# Side-chain substitutions in a minibinder against an Acinetobacter DUF2612 protein

The target is a DUF2612 domain-containing protein from Acinetobacter.

Target sequence: MNSFDIKASIFENFSEFHLSKSFTLAESDFYDTFAKSFSDYSKNDLYEELSKYYNEDVAHFITSNISENQYVEPFENWSEIPLWYYNAFSFGGIINLNTNNLVYYLSGFMNVMISNNIDSNPSSSISRWYDILDLETYYINELSNVLNRNQLKTIALFLCFDVETKDIDLSPPVAGDDSAFAKFWYPYIA

Starting binder sequence: MSFRRRLFNLYLKYRDRLSPENKIIIKKLISAGYPDGRYELLDDGRIFAIYDPDGEETELYVKR

Backbone model:
């Protein structure tokens, strides 16, 4: 099994997820930090507020996609979402997503991590997606309630993929391993 | 546990009691990736200092 096989599984099992009307990842991250919505600002004031934390290219991206005082995310589907978007907005952006948008952005996250050359020291934002899958029972339970067995298996396979080496380690967890991977995800592969 | 992970756990613990300005400060410290920094809670438990390995410190205030 290789990265192409995992990428094919993501597209096969997650293509039906589309962004719903609710917080996007960018809006959720901004809300987590600033306790405000993009629509609380004029375009010029929003650029200035975003620039307090986000780089100028990110602030420009957001303000360039405001239409009639609302942010309209320009990606047609999750396969178009670039790595920089996850780097910019994942730190606090996951918290306020509804379940549909959580799965939508997770699908794109798995795709970009499979599809890109990842440095050995990934950002703290990127690490958040691994934290919710391996450490946080709330999100694991939420996903288990809405995803079918093949979708959960795809996430489990993704967690076996080493983004730096492009290797896939399907070895069973050692005896006594109490991690979420050992207890929840690995059984979908075995 | 890495300093980055410890700072992130601190952020999660106190996020509802941090001002936007303080949230930005701690997020920037996490992104800087200091390998051997540390933090401590001050005497009343509502104020903490965050240190980097080069001797610089940042003070943040946690609202009650």
């Amino acid at each position: 099994m290789n990265s192409f096989d995992i990428k094919a599984s993501i597209f096969e099992n997650f293509s039906e997820f589309h962004l719903s009307k609710s917080f996007t990842l960018a809006e959720s991250d901004f809300y987590d930090t600033f306790a405000k919505s993009f629509s609380d600002y004029s375009k010029n004031d929003l650029y200035e507020e975003l620039s307090k934390y986000y780089n100028e290219d990110v602030a420009h991206f957001i303000t360039s996609n405001i239409s009639e005082n609302q942010y309209v995310e320009p990606f047609e589907n999750w396969s178009e979402i670039p790595l920089w978007y996850y780097n910019a907005f994942s730190f606090g952006g996951i918290i306020n997503l509804n379940t549909n948008n959580l799965v939508y952005y997770l699908s794109g996250f798995m795709n970009v991590m499979i599809s890109n050359n990842i440095d050995s020291n990934p950002s703290s934002s990127i690490s958040r997606w691994y934290d919710i899958l391996d450490l946080e029972t709330y999100y694991i339970n939420e996903l288990s309630n809405v995803l079918n067995r093949n979708q959960l298996k795809t996430i489990a396979l993704f967690l076996c993929f080493d983004v730096e080496t492009k290797d896939i380690d399907l070895s069973p967890p050692v005896a006594g391993d109490d991690s979420a991977f050992a207890k929840f995800w690995y059984p979908y592969i075995a | 546990m890495s300093f980055r992970r410890r700072l992130f756990n601190l952020y999660l613990k106190y996020r509802d009691r941090l001002s936007p300005e303080n949230k930005i400060i701690i997020k920037k410290l996490i992104s800087a990736g200091y390998p051997d920094g540390r933090y401590e809670l001050l005497d009343d438990g509502r104020i903490f200092a965050i240190y980097d390995p080069d001797g610089e410190e940042t003070e943040l205030y946690v609202k009650r």

Nothing here has been assayed, and every structure and every effect on binding is a model's prediction.

## 1. Arginine 15 to glutamate

Binder Arg15, in the loop after the first helix, forms a salt bridge with target Asp32 and rests against target Ile95. The substitution to glutamate is predicted to reduce affinity relative to the parent sequence, meaning the best design so far, which here is the starting binder.

The variant has no reliable bound structure. Placing a carboxylate near Asp32 probably turns attraction into repulsion, and Arg15 stays.

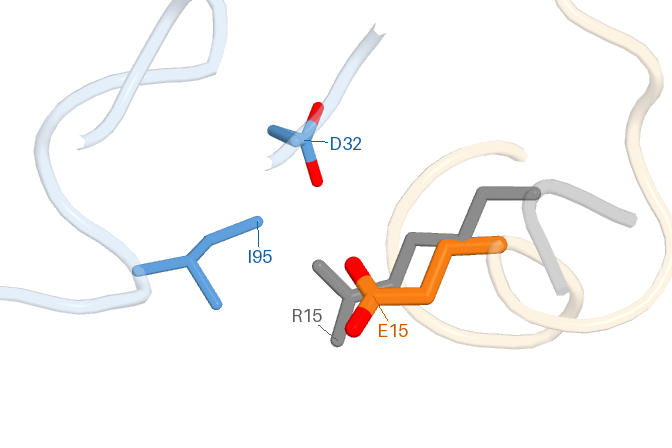
Arginine 15 to glutamate is shown with target Asp32 and Ile95, with the old side chain gray, the new one orange and target residues blue, as in all the close-ups. In every panel, a dashed line is a polar contact in that particular model; the text goes by what most predictions agree on, which may be fewer bonds.

## 2. Arginine 4 to glutamine

Arg4, in the binder's first helix, hydrogen-bonds to the backbone of target Pro122 and lies against target Ser124. With glutamine here, the variant is predicted to bind better than the parent sequence.

Gln4 makes no persistent contact with the target, so the contacts do not explain the gain. Possibly the arginine's interactions did not repay the cost of immobilizing a long, charged side chain. Gln4 is carried forward.

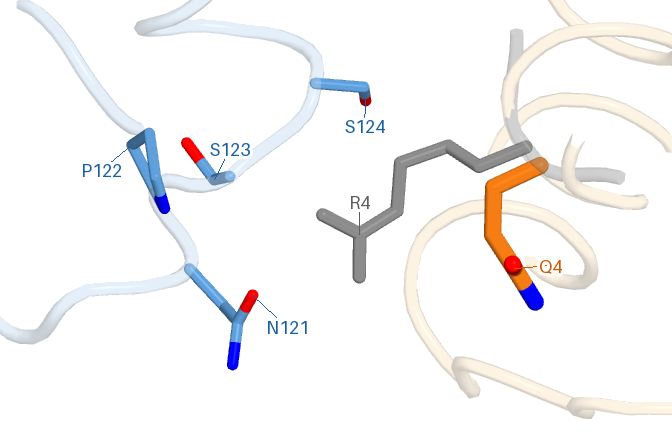
Arginine 4 to glutamine is shown with target Asn121, Pro122, Ser123 and Ser124.

## 3. Proline 20 to tyrosine

Pro20 lies in the binder's second helix, against target Phe34. With tyrosine in its place, the modelled binder associates with the target far less readily.

No dependable placement emerges for this variant. Proline offers a small, rigid, nonpolar surface, and the much larger phenol ring may not fit the same space. The parent sequence is unchanged.

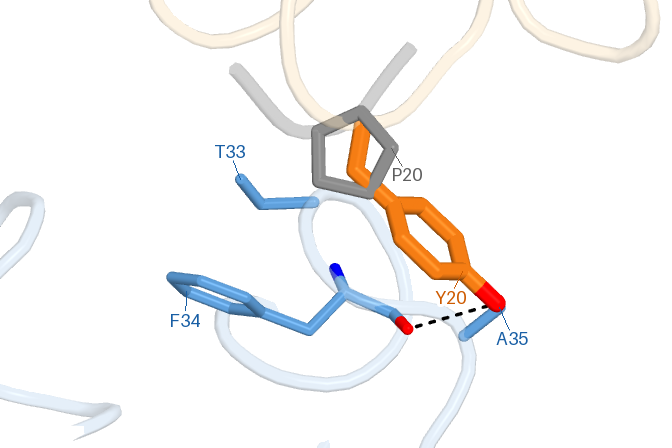
Proline 20 to tyrosine is shown with target Thr33, Phe34 and Ala35.

## 4. Phenylalanine 8 to tyrosine

Phe8, in the binder's first helix, contacts target Phe91 and Arg128. Tyrosine yields a binder predicted to grip the target about as firmly as the parent sequence does.

The ring keeps both partners and the variant adds a hydrogen bond to Arg128. Such a bond may simply replace one that each group would otherwise make with water, bringing little net benefit. The substitution is not adopted.

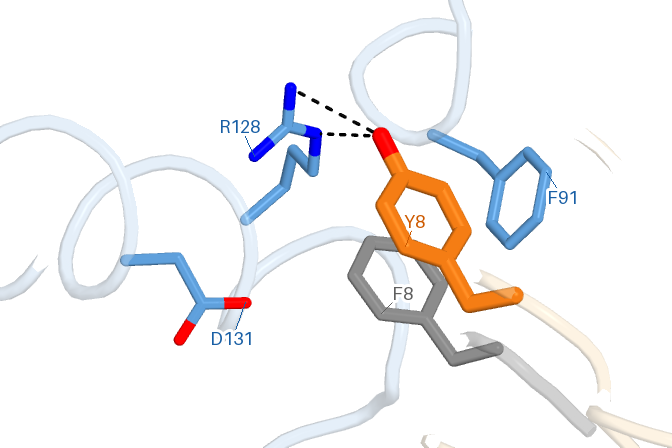
Phenylalanine 8 to tyrosine is shown with target Phe91, Arg128 and Asp131.

## 5. Proline 20 to aspartate

This variant replaces binder Pro20, the neighbor of target Phe34, with aspartate. The substitution is expected to weaken binding greatly.

The complex can no longer be modelled with confidence. Aspartate is small, so bulk is an unlikely cause. More plausibly, a carboxylate loses hydration against an aromatic ring and gains little in return. Pro20 remains.

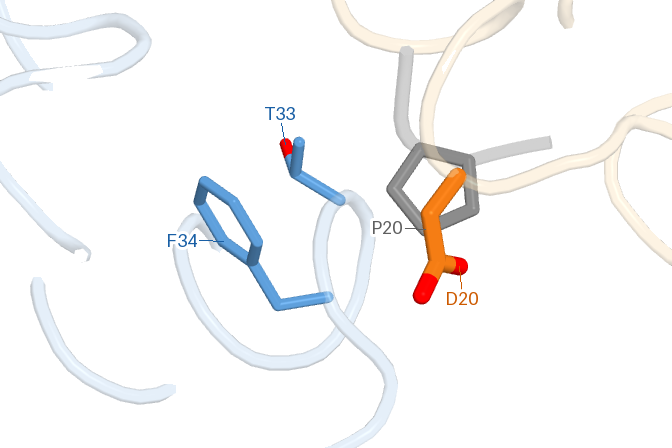
Proline 20 to aspartate is shown with target Thr33 and Phe34.

## 6. Serine 31 to aspartate

Ser31, in the binder's second helix, has no lasting contact with the target. Its substitution by aspartate is computed to enhance affinity.

Asp31 hydrogen-bonds to target Tyr53 and also lies against it. A carboxylate is a good acceptor for a phenolic hydroxyl, and aspartate reaches a little farther than serine, which probably lets this position join the interface. Asp31 enters the parent sequence.

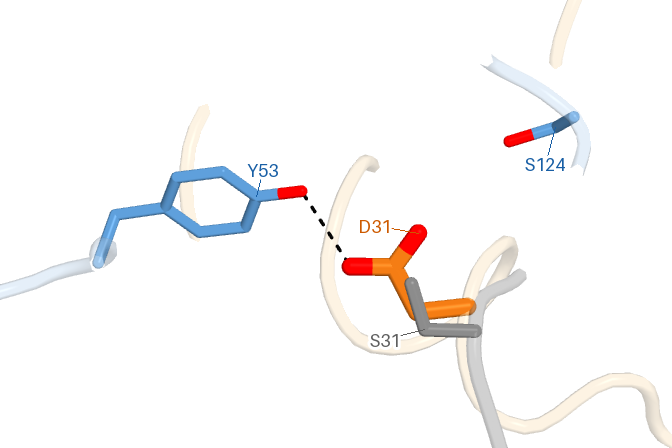
Serine 31 to aspartate is shown with target Tyr53 and Ser124.

## 7. Arginine 15 to methionine

Methionine now replaces binder Arg15, which pairs with target Asp32 and touches Ile95. Compared with the parent sequence, the variant is predicted to bind far worse.

Its position on the target is uncertain. Methionine is long and flexible and could in principle cover Ile95, but it cannot form a salt bridge. Taken with the glutamate variant, this suggests that the positive charge itself matters. Arg15 is retained.

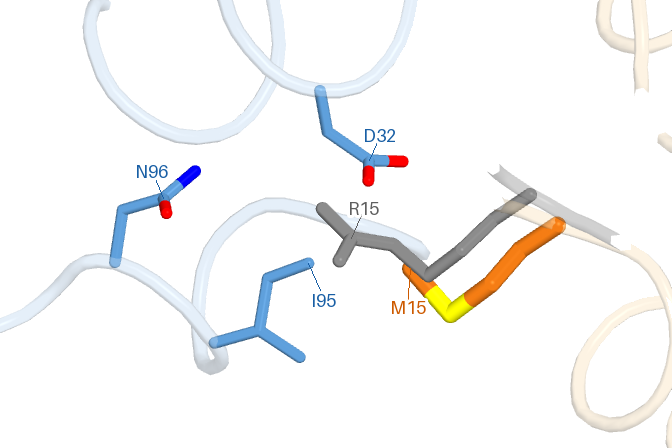
Arginine 15 to methionine is shown with target Asp32, Ile95 and Asn96.

## 8. Proline 20 to valine

Here valine takes the place of binder Pro20 beside target Phe34. The resulting binder is predicted to engage the target less readily.

Val20 preserves the contact with Phe34, and the setback is smaller than with tyrosine or aspartate, consistent with a preference for compact nonpolar groups. The contacts do not show why valine trails proline, although proline's restriction of the backbone near the start of the helix may help. The parent sequence keeps proline.

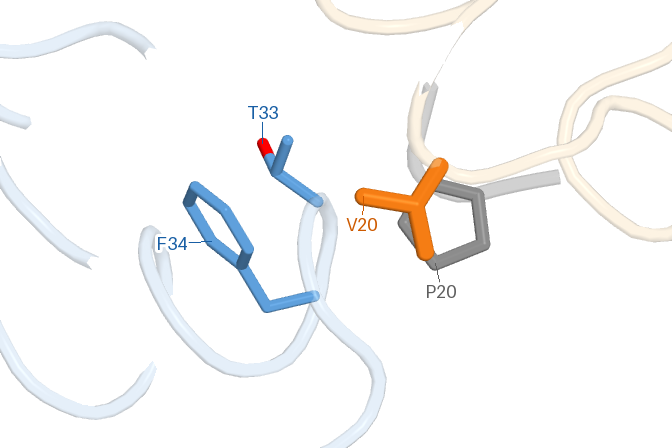
Proline 20 to valine is shown with target Thr33 and Phe34.

## 9. Phenylalanine 8 to glutamate

Binder Phe8, whose ring meets target Phe91 and Arg128, is changed to glutamate. This gives a binder with a firmer predicted grip than the parent sequence.

Glu8 still touches Phe91, and now both contacts and hydrogen-bonds to target Ser124. Meanwhile binder Leu12 comes to rest against Phe91 and Arg128. The likely benefit is a division of labor, with glutamate supplying a polar link while leucine takes over the ring's packing. This apparently outweighs the nearby negative charge of target Asp131. Glu8 is carried forward.

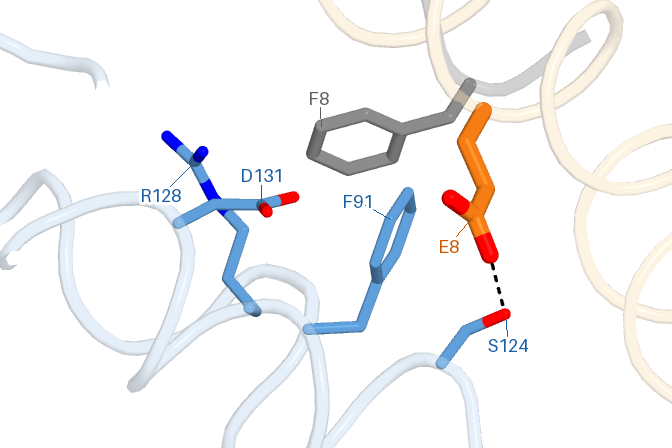
Phenylalanine 8 to glutamate is shown with target Phe91, Ser124, Arg128 and Asp131.

## 10. Leucine 60 to glutamate

Leu60 belongs to the binder's third strand and makes no regular contact with the target. Changing it to glutamate is expected to weaken binding.

Glu60 is also out of contact, and the only new interaction is a hydrogen bond from binder Gln4 to target Ser124. The interface therefore does not explain the loss. An effect on the binder's own fold is possible, since glutamate is less suited than leucine to nonpolar packing. Leu60 stays.

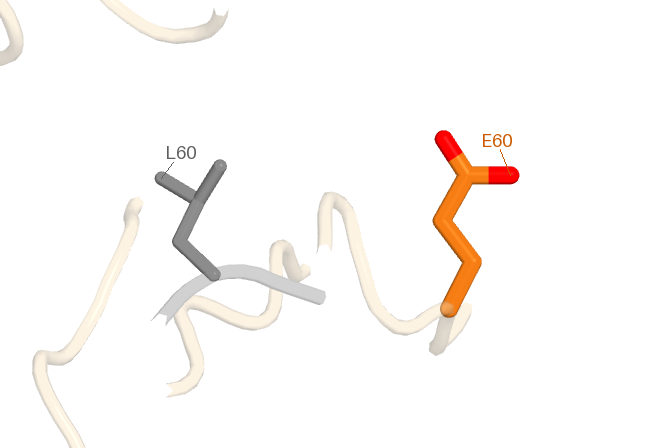
Leucine 60 to glutamate is shown with the old binder superimposed on the new pose and no target residue near enough to draw.

## 11. Substitutions at positions 3, 9, 20 and 49

This variant combines phenylalanine 3 to leucine and asparagine 9 to phenylalanine in the first helix, proline 20 to valine in the second helix, and alanine 49 to isoleucine in the second strand. Of the original binder residues, only Pro20 steadily touches the target, at Phe34. The combination is predicted to enhance affinity.

Val20 keeps that contact, while Leu3, Phe9 and Ile49 form no stable ones. Better packing within the binder is conceivable, but no single substitution can be credited. Valine alone was unfavorable in an earlier parent sequence, so it may be helped by its new surroundings or merely offset by the other changes. All four are carried forward.

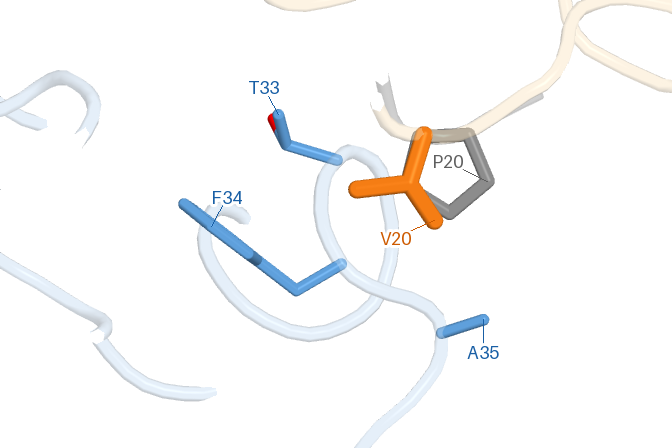
Proline 20 to valine is shown with target Thr33, Phe34 and Ala35.

## 12. Substitutions at positions 5, 15, 20 and 27

The substitutions are arginine 5 to tyrosine, arginine 15 to glutamine, valine 20 to phenylalanine and lysine 27 to serine. Binder Arg5, in the first helix, forms a salt bridge with target Asp131. Arg15 pairs with target Asp32 and touches Ile95, close to the like charge of Arg128, and Val20 meets target Phe34. Lys27, in the second helix, pairs with target Asp29, hydrogen-bonds to Thr33 and lies against Tyr53 and Phe91. Against the parent sequence, predicted binding is far worse.

No credible bound arrangement is found. The variant strips the positive partners from the target's aspartates and puts a large ring at position 20. Either could be damaging, and their shares cannot be separated. None of the substitutions is kept.

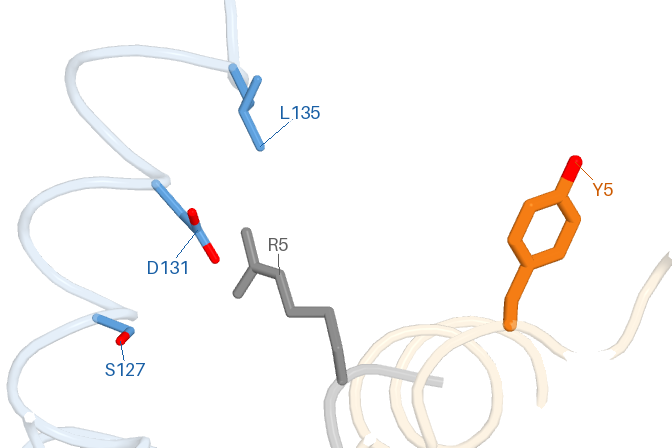
Arginine 5 to tyrosine is shown with target Ser127, Asp131 and Leu135, with the variant superimposed on the earlier design's pose.

## 13. Glutamate 8 to aspartate

Binder Glu8 touches target Phe91 and Ser124, hydrogen-bonds to the serine and sits near Asp131. With aspartate instead, the binder is computed to bind far less readily.

Asp8 retains the Phe91 contact and the hydrogen bond but no longer nestles against Ser124. That modest change does not fully explain so large a loss. Aspartate is shorter by a methylene and less favorable in helices, so poorer reach and a less stable helix may both contribute. Glu8 remains.

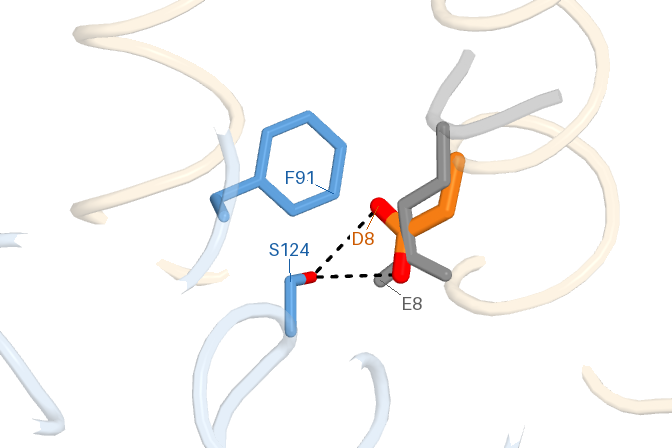
Glutamate 8 to aspartate is shown with target Phe91 and Ser124.

## 14. Lysine 27 to arginine

Binder Lys27 links target Asp29 and Thr33 through polar interactions while lying against Tyr53 and Phe91. Arginine produces a binder whose modelled grip is about as firm as that of the parent sequence.

Arg27 reproduces all these interactions, and binder Tyr11 gains a hydrogen bond to Thr33. The site appears to accept either version of a long aliphatic stem ending in a positive charge. With no clear advantage to arginine, Lys27 is kept.

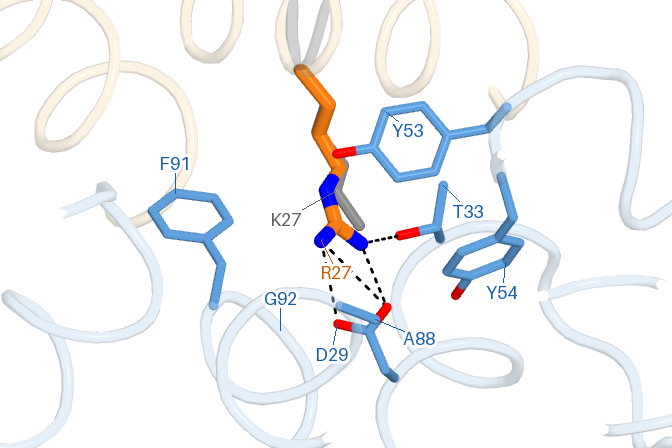
Lysine 27 to arginine is shown with target Asp29, Thr33, Tyr53, Tyr54, Ala88, Phe91 and Gly92.

## 15. Aspartate 31 to tyrosine

Binder Asp31 lies against target Tyr53 and hydrogen-bonds to it. Substituting tyrosine is expected to weaken binding.

Although two aromatic rings might stack, Tyr31 finds no steady contact with the target. Like the original serine, it leaves Tyr53 without a partner at this position, supporting the inference that a short, well-placed acceptor is what helps. Asp31 stays.

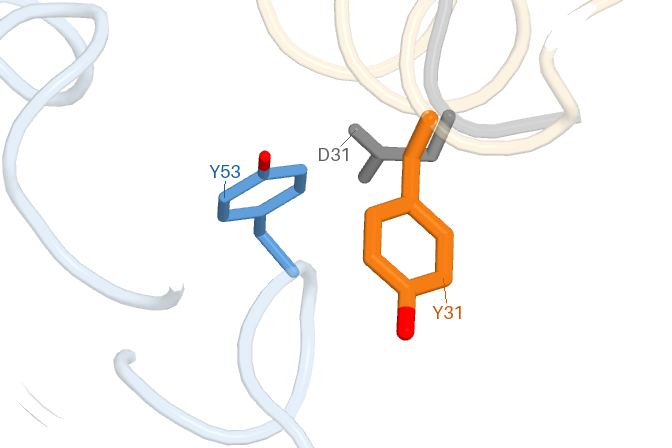
Aspartate 31 to tyrosine is shown with target Tyr53.

## 16. Glutamate 8 to leucine

Leucine replaces binder Glu8, which contacts target Phe91 and Ser124 and hydrogen-bonds to the latter. The prediction is a large reduction in affinity.

Leu8 touches only Phe91, and binder Leu12 loses its own contact with that ring. Glu8's charge near target Asp131 is gone, and binder Arg15 is no longer close to target Arg128, yet neither relief compensates. Across the variants at position 8, touching Phe91 seems insufficient: the better tolerated side chains also pack against Ser124 or Arg128. Glu8 is retained.

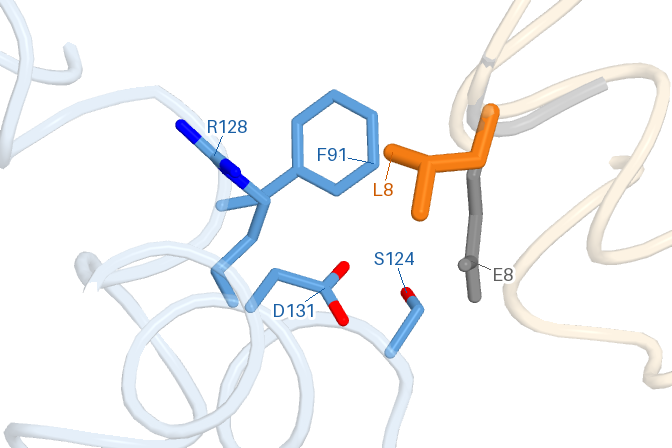
Glutamate 8 to leucine is shown with target Phe91, Ser124, Arg128 and Asp131.

## 17. Lysine 27 to phenylalanine

Binder Lys27, in contact with target Asp29, Thr33, Tyr53 and Phe91, is changed to phenylalanine. The variant is predicted to bind far worse than the parent sequence.

It cannot be placed on the target with confidence. A ring might seem suited to the aromatic neighbors, but it can supply neither the salt bridge to Asp29 nor the hydrogen bond to Thr33, and its rigid shape may fit poorly. Lys27 remains.

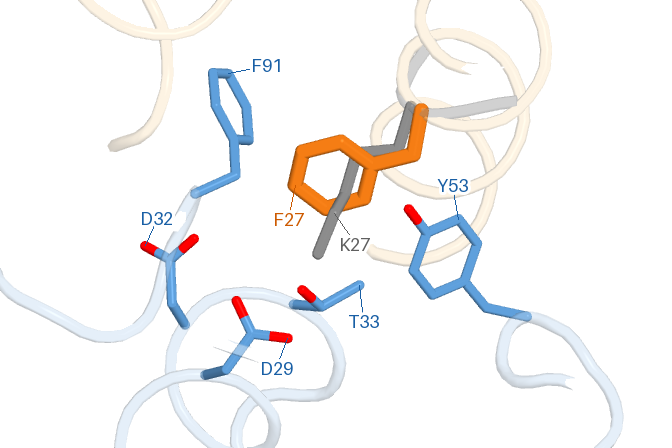
Lysine 27 to phenylalanine is shown with target Asp29, Asp32, Thr33, Tyr53 and Phe91, with the variant superimposed on the earlier design's pose.

## The best design

The best design is variant 11. It carries Leu3, Gln4, Glu8, Phe9, Val20, Asp31 and Ile49, has a confidently modelled interface, and is predicted to bind far better than the starting binder.

Final binder sequence: MSLQRRLEFLYLKYRDRLSVENKIIIKKLIDAGYPDGRYELLDDGRIFIIYDPDGEETELYVKR

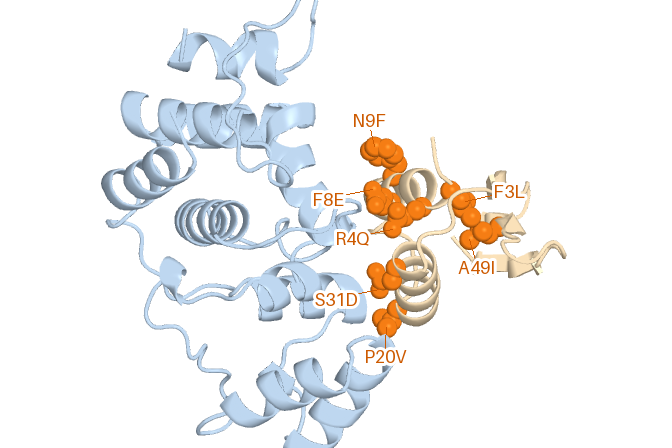
The final complex is shown with the target pale blue, the binder pale orange and the side chains that differ from the start as orange spheres.

## What the target asks of a binder

The predictions favor long, positively charged side chains opposite the target's aspartates: arginine at binder position 15 for Asp32, and lysine or arginine at 27 for Asp29 and Thr33. Binder Arg5 similarly pairs with Asp131, although it is never varied alone.

Target Phe91 gathers binder Glu8, Tyr11, Leu12, Lys27 and Ile30 around it. Glutamate is the preferred residue at position 8, apparently because it also reaches Ser124. Target Phe34 favors a compact nonpolar partner at position 20, proline or, in the final context, valine. Target Tyr53 favors aspartate at 31 as a hydrogen-bond acceptor. Binder Ile24 also covers Phe34 and Tyr53, while Lys23 and Lys28 hydrogen-bond to the target backbone, though these roles are untested by substitution.

The predictions argue against removing the positive charge at 15 or 27, placing tyrosine or aspartate at 20, putting tyrosine at 31, or exchanging Glu8 for aspartate or leucine. Positions without steady target contacts also deserve care, since the predictions favor glutamine over arginine at 4 and leucine over glutamate at 60.